The target was a cyclophilin-like domain-containing protein from Gammaproteobacteria, possibly a single domain of it. Its binding site spanned several strands and loops, mixing aromatic side chains with charged ones.

Target sequence: MKVNMKVNQQVYRIELSDTPAARAFAQTLPVTLKMDDLNRNEKFAELAQALPTREARAGTIHAGDIMLYGTQTLVVFYQTFSSDYRYTPLGKIVAPDGLEAGLGEGTAEVTFY

Starting design, an 88-residue minibinder: MKLSPEEIRRKAEELAKIAIDKVREALGLGDVKLTKESMEEYKKRLKKLYNTLEQYRDMPIYPEAELMLMHFLVREAREQLEEEEKRR

Backbone model:
Amino acid sequence: MKVNMKVNQQVYRIELSDTPAARAFAQTLPVTLKMDDLNRNEKFAELAQALPTREARAGTIHAGDIMLYGTQTLVVFYQTFSSDYRYTPLGKIVAPDGLEAGLGEGTAEVTFY
Amino acid sequence: MKLSPEEIRRKAEELAKIAIDKVREALGLGDVKLTKESMEEYKKRLKKLYNTLEQYRDMPIYPEAELMLMHFLVREAREQLEEEEKRR
Repeated sequence: MKVNMKVNQQVYRIELSDTPAARAFAQTLPVTLKMDDLNRNEKFAELAQALPTREARAGTIHAGDIMLYGTQTLVVFYQTFSSDYRYTPLGKIVAPDGLEAGLGEGTAEVTFY
Repeated sequence: MKLSPEEIRRKAEELAKIAIDKVREALGLGDVKLTKESMEEYKKRLKKLYNTLEQYRDMPIYPEAELMLMHFLVREAREQLEEEEKRR
């Protein structure tokens, strides 16, 4: 299942997982979110509604991974690193090259469609 | 005995709420408006609080509470700055 992420002038293609959480996320689109930065490795925002979860310890997170923290925190990772935190995977950005620069520093206004 | 994921989340939310209240009290956020200038002082106080919480990092709920607290504090700071800008 394919959706898009637009930030500033750039559009990224997302391949969503075939899971209840990813399908529920897709049903909320289009949506524009103010995504705040944390730890210089993620952008995050609260969704308007809770999604069904299947949390697992992340292990190795890759740049472009899109995950749900808790029931309604959408997270877009733009670095590759190891994490012991638990997330529900939602999908991946297909070609994440330059993603950090594309998201920019600080809060980003991001549209998913 | 391991707690269920839901029990871990509930306990993490309770701890984060307590920590948030302690941070607000220690930083005086109830009476002080956040500005770009005061954000550096706010970050220093958060780091000190985080170092204090480090002693609990081996508890089963610490990772959940830490991340919840960090997400909450970042969003709270942004929202307060936006509210201040609207009033100008």

The binder's helix 3 lay across target Leu38, Phe44, Tyr69, Tyr85 and Tyr87, while helix 1 reached target Glu55. All structures were predicted, and effects on binding were computed from their interfaces rather than measured.

## Mutant 1

P63I/R75W/E82I was predicted to diminish binding relative to the starting design. Along helix 3, binder Pro63 had rested against target Tyr85, while Arg75 and Glu82 formed salt bridges with target Glu46 and Lys34. The mutant could not be placed reliably on the target, perhaps because neither tryptophan nor isoleucine can supply those charges.

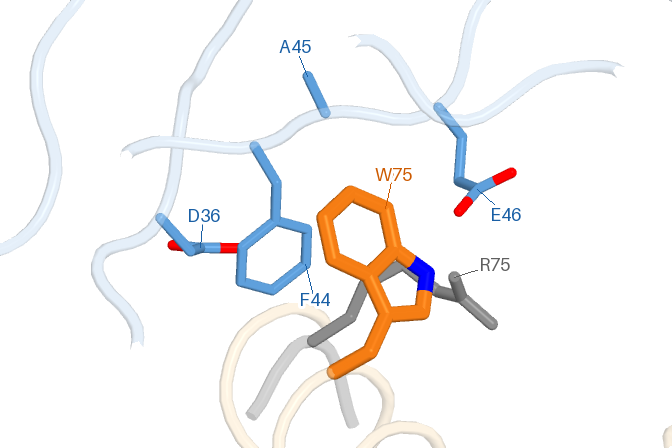
R75W overlaid on the earlier pose, with the old side chain gray, the new one orange, and target Asp36, Phe44 and Glu46 blue. Throughout, dashed lines are the polar contacts of just the one model drawn; only those that persist from model to model count as bonds in the text.

## Mutant 2

Predicted binding was weaker with H71N/R75Y. Binder His71 had hydrogen-bonded to target Glu42 and packed against Phe44 and Tyr69. No dependable pose emerged, but asparagine offers less packing surface than a ring, and tyrosine cannot replace the salt bridge from binder Arg75 to target Glu46.

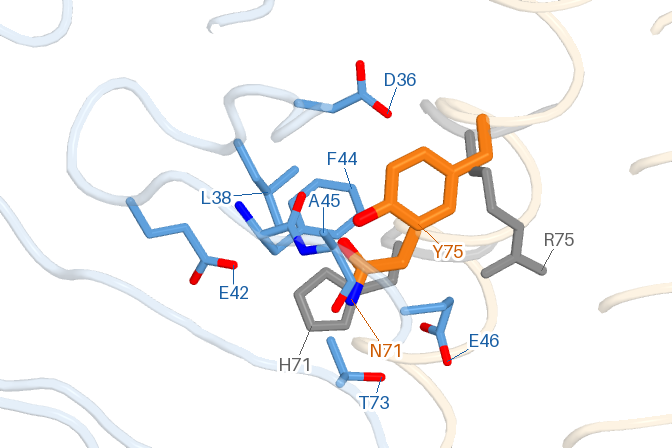
H71N/R75Y overlaid on the earlier pose, with target Glu42, Phe44 and Glu46.

## Mutant 3

R9M/E66D was computed to be unfavorable. Binder Arg9, in helix 1, had paired with target Glu55, whereas Glu66, in helix 3, only grazed target Tyr85. Loss of the ion pair seemed the likelier cause, although the mutations were not separated and the new pose was uncertain.

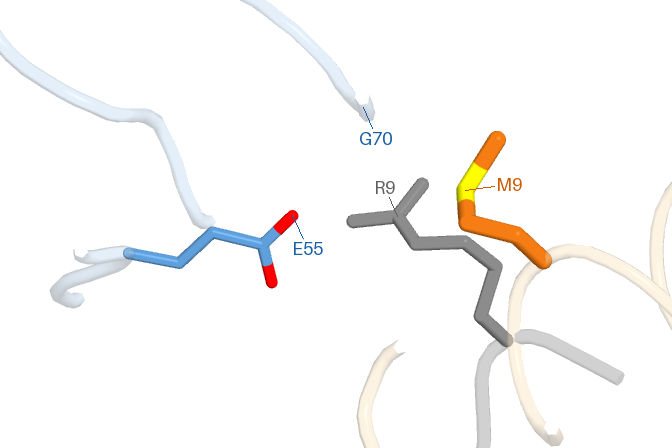
R9M overlaid on the earlier pose, with target Glu55 and Gly70.

## Mutant 4

E66R/R78K was predicted to destabilize the complex. Binder Arg78 had formed a salt bridge with target Asp36 and lain against Thr107 and the like-charged Lys34. Lysine keeps the charge but lacks arginine's broad, flat tip. With no reliable pose, neither this nor the charge reversal at peripheral binder Glu66 could be singled out.

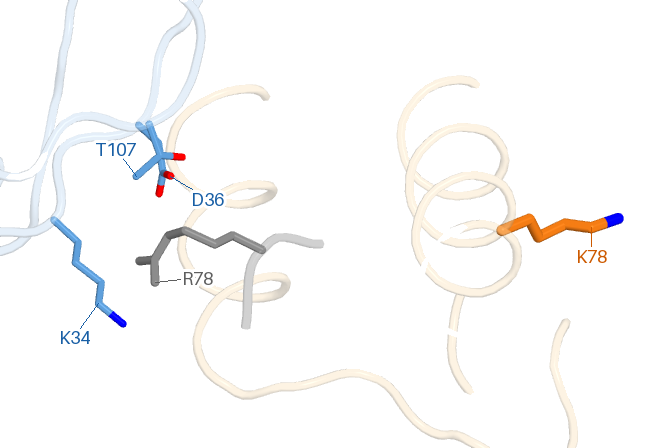
R78K overlaid on the earlier pose, with target Lys34, Asp36 and Thr107.

## Mutant 5

With E64P/L67S, predicted binding was weaker. Binder Glu64 had made hydrogen bonds to target Tyr69, and binder Leu67 had nestled among target Tyr69, Tyr85 and Tyr87. The mutant's placement was unresolved. Proline may have disrupted the hydrogen bonding, and serine was probably too small and polar for the aromatic cluster.

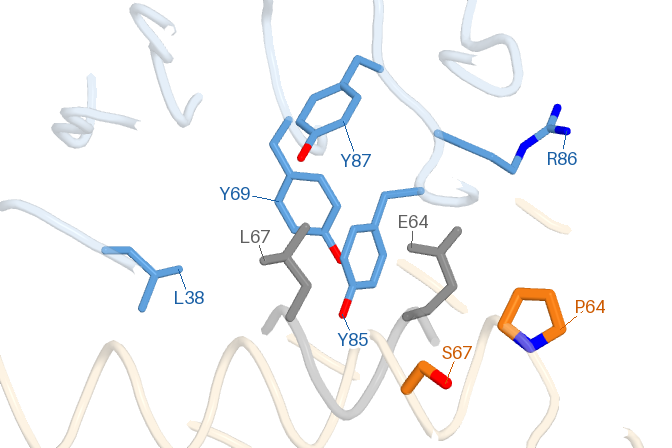
E64P/L67S overlaid on the earlier pose, with target Tyr69, Tyr85 and Tyr87.

## Mutant 6

E64Q/M70N/H71T was computed to be unfavorable. It neutralized binder Glu64, put a short amide where Met70 had covered target Leu38, and removed the ring that had met target Glu42, Phe44 and Tyr69. Both packing and hydrogen bonding may have suffered, though the model was too uncertain to show it.

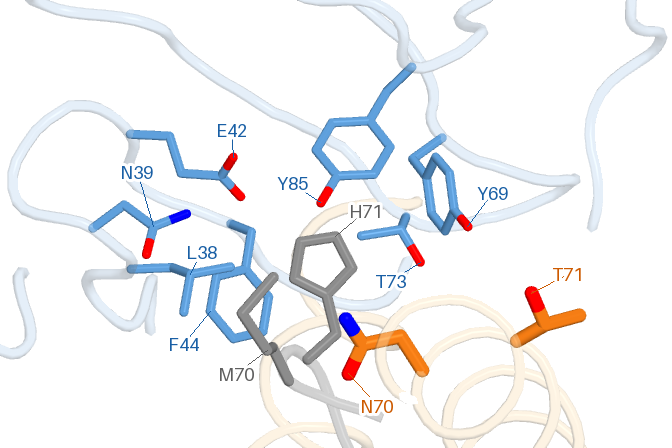
M70N/H71T overlaid on the earlier pose, with target Leu38, Glu42, Phe44 and Tyr69.

## Mutant 7

E64F/L67F/M68A was predicted to diminish binding. All three original binder residues had touched target Tyr69, Glu64 through hydrogen bonds and the others through packing. No convincing pose was found. Added rings need not suit an aromatic surface: these may have fitted poorly, while alanine offered little to pack against.

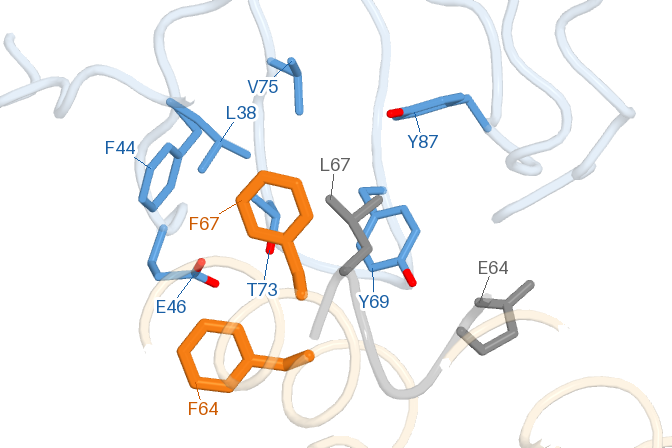
E64F/L67F with target Leu38, Phe44, Tyr69 and Tyr87.

## Mutant 8

R75G/E82R was predicted to destabilize the complex. Binder Arg75 and Glu82 had complemented the charges of target Glu46 and Lys34. Glycine has no side chain and tends to loosen helices, and the new arginine could have repelled Lys34, but the mutant's geometry remained undetermined.

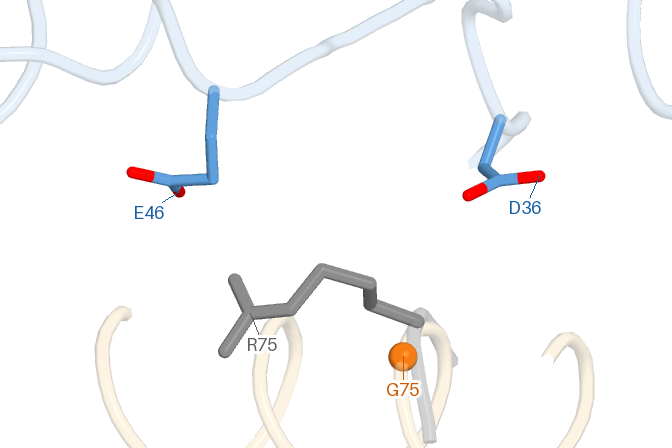
R75G overlaid on the earlier pose, with target Asp36 and Glu46.

## Mutant 9

Predicted binding was weaker for E66F/E82T. Binder Glu66 had only brushed target Tyr85, and there was no trustworthy pose to show whether phenylalanine packed there. Threonine could not preserve the salt bridge from binder Glu82 to target Lys34, which may have contributed.

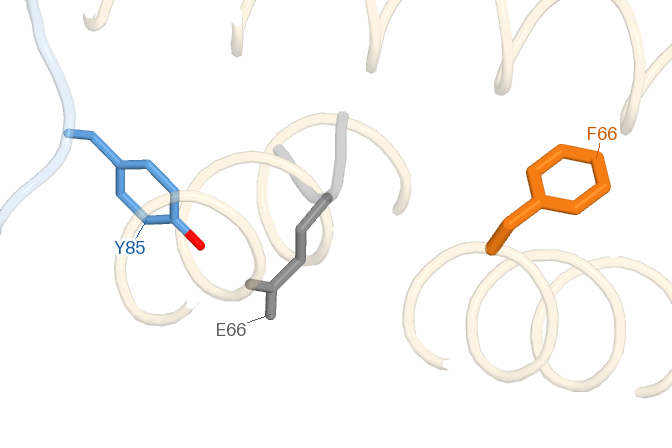
E66F overlaid on the earlier pose, with target Tyr85.

## Mutant 10

E64D/L67V was computed to be unfavorable, leaving the starting design as the best design so far. Both mutations kept the chemical class but shortened binder side chains that had reached target Tyr69 and, for Leu67, Tyr85 and Tyr87. Reach may therefore have mattered, although the new contacts could not be assigned.

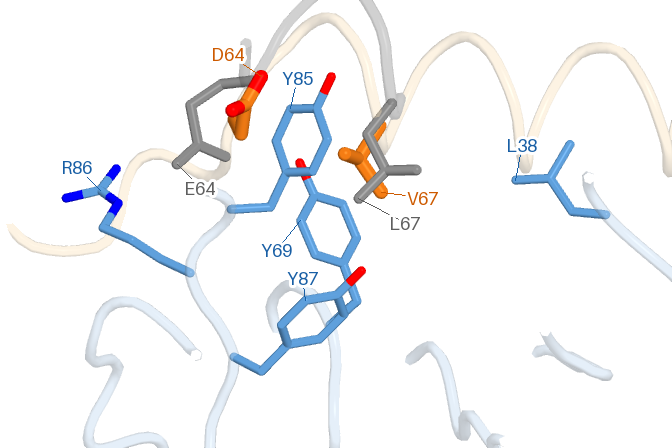
E64D/L67V with target Tyr69, Tyr85 and Tyr87.

## Mutant 11

M68I/H71R was predicted to boost binding greatly, and both mutations were carried forward. Binder Ile68 packed against target Tyr69, as methionine had. Arg71 turned the hydrogen bond with target Glu42 into a salt bridge, stayed against Phe44, and traded Tyr69 packing for a hydrogen bond to Tyr87.

Elsewhere, binder Glu6 paired with target Arg86, binder Arg9 bonded to that residue's backbone, and binder Glu64 settled against target Tyr85. Binder Pro63 lost its packing on Tyr85, and target Tyr69 lost its contact with Leu67 and its backbone hydrogen bond with Glu64. The new polar contacts plausibly outweighed these losses.

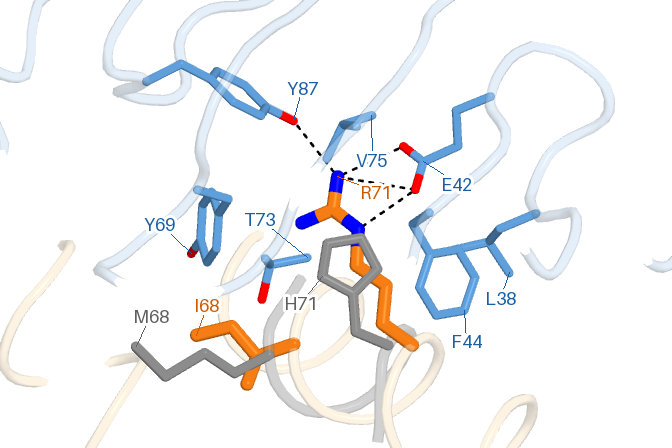
M68I/H71R with target Glu42, Phe44, Tyr69 and Tyr87.

## Mutant 12

With R24E/R71H, predicted binding was far weaker than for the best design so far. Binder Arg71 had engaged target Glu42, Phe44 and Tyr87, while Arg24, in helix 1, had no persistent target contact. The mutant lacked a credible pose. Losing Arg71 may have hurt, but the charge reversal could also have disturbed the binder itself.

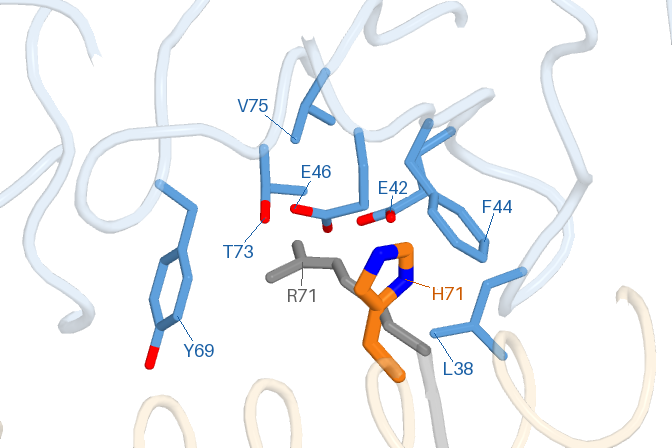
R71H overlaid on the earlier pose, with target Glu42, Phe44 and Tyr69.

## Mutant 13

P5V/L67K was computed to be strongly unfavorable and was not kept. Binder Pro5, in helix 1, had leaned on target Arg86, and binder Leu67 on target Tyr85. Burying a lysine charge among aromatic rings was a plausible cost, although the pose was unreliable and valine's share unknown.

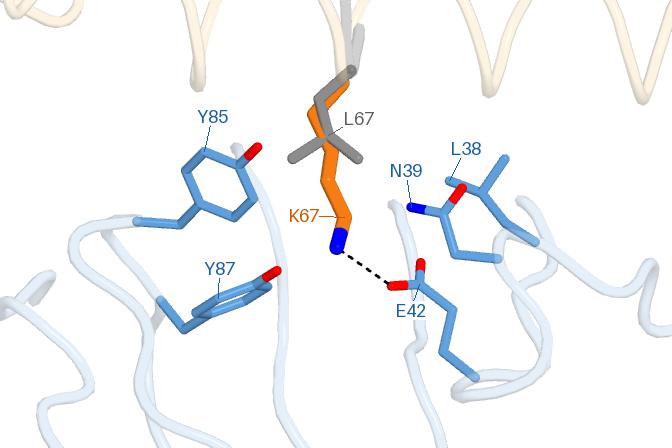
L67K with target Leu38, Tyr85 and Tyr87.

## Mutant 14

K17R/P63K/I68M was predicted to stabilize the complex greatly and became the best design so far. Binder Lys63 packed against target Tyr85, which proline had only skimmed, perhaps because its long aliphatic stem suits a ring. Binder Met68 stayed against target Tyr69 and Leu67 regained that contact, while the salt bridge from binder Glu6 to target Arg86 disappeared. Position 17, in helix 1, made no lasting target contact with either side chain. These modest shifts did not fully explain so large a gain.

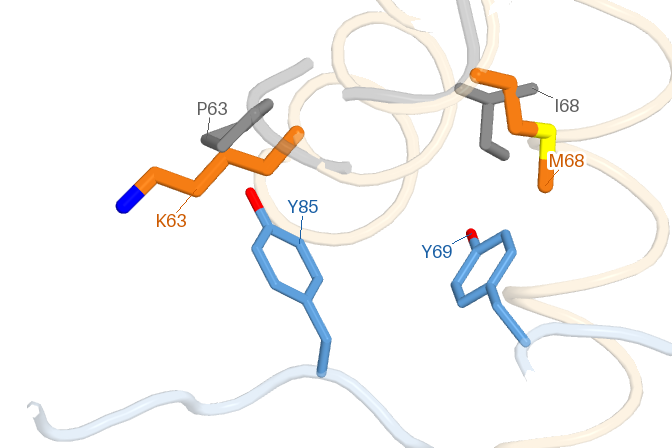
P63K/I68M with target Tyr69 and Tyr85.

## Mutant 15

Predicted binding was stronger with M68I/R71H, and both mutations were kept. Binder Ile68 held the contact with target Tyr69. His71 gave up the salt bridge to target Glu42 and the bond to Tyr87, instead hydrogen-bonding to Glu42 and fitting against Phe44, Tyr69 and Thr73. Binder Arg75 gained a salt bridge with target Glu46, while Lys63 eased off target Tyr85.

The same Ile68 and His71 had fared poorly in mutant 12, which differed at binder positions 17, 24 and 63, so the surrounding sequence appeared to matter.

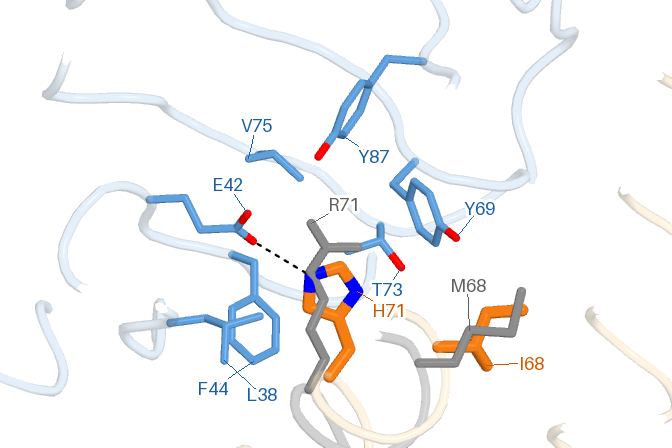
M68I/R71H with target Glu42, Phe44, Tyr69 and Thr73.

## Mutant 16

K63E/E64K was predicted to diminish binding sharply and was not kept. Binder Lys63 had only lightly met target Asp84 and Tyr85, but Glu64 had hydrogen-bonded to target Tyr69 and the Arg86 backbone and packed against Tyr85. No secure pose resulted. Lysine cannot accept hydrogen bonds as a carboxylate does, and the new Glu63 may have repelled target Asp84.

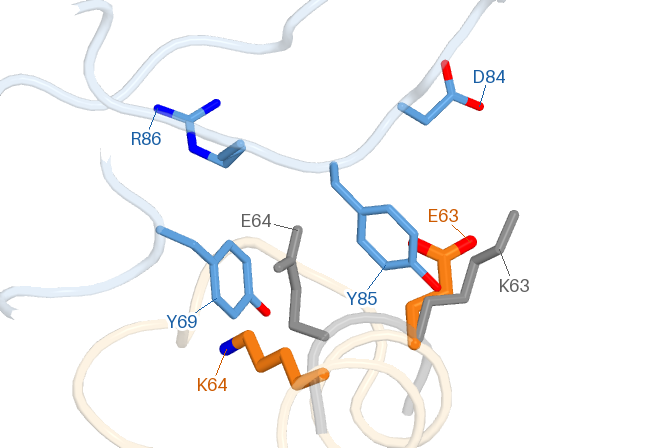
K63E/E64K with target Tyr69, Asp84, Tyr85 and Arg86.

## What the predictions favored

The best design overall was mutant 15, which differed from the start by K17R/P63K/M68I. Its interface was modelled with confidence, and its predicted binding was far stronger than the starting design's.

Final sequence: MKLSPEEIRRKAEELARIAIDKVREALGLGDVKLTKESMEEYKKRLKKLYNTLEQYRDMPIYKEAELILMHFLVREAREQLEEEEKRR

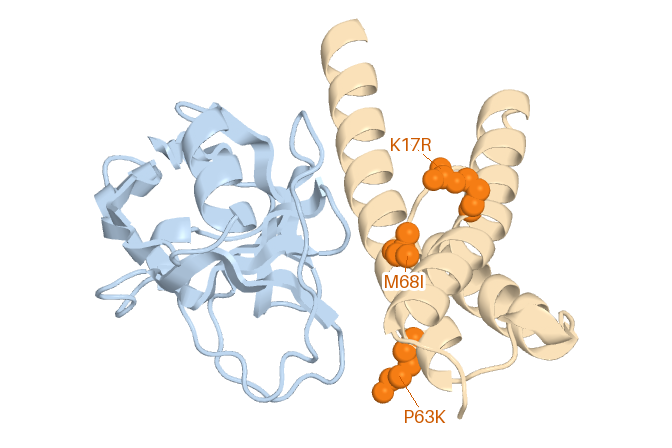
The final complex, with the target pale blue, the binder pale orange, and side chains that differ from the start as orange spheres.

The predictions favored a helix with an aliphatic face: binder Leu67 against target Tyr69 and Tyr85, isoleucine or methionine at 68 against Tyr69, Met70 against target Leu38, and Val74, which was never varied, against target Phe44. Binder position 71 suited histidine or arginine, depending on background, each able to bond with target Glu42 while packing against Phe44.

Around this core they favored complementary polar groups: binder Glu64 for hydrogen bonding near target Tyr69, and binder Arg9, Arg75, Arg78 and Glu82 opposite target Glu55, Glu46, Asp36 and Lys34, respectively. Arg17 and Lys63 in the binder accompanied a large gain but made little or no target contact in the end.

Mutants that removed or reversed the paired charges, replaced binder Glu64 or Leu67, or put a small polar residue at 71 were all disfavored. Because every mutant combined several mutations, these preferences for individual positions remained inferences.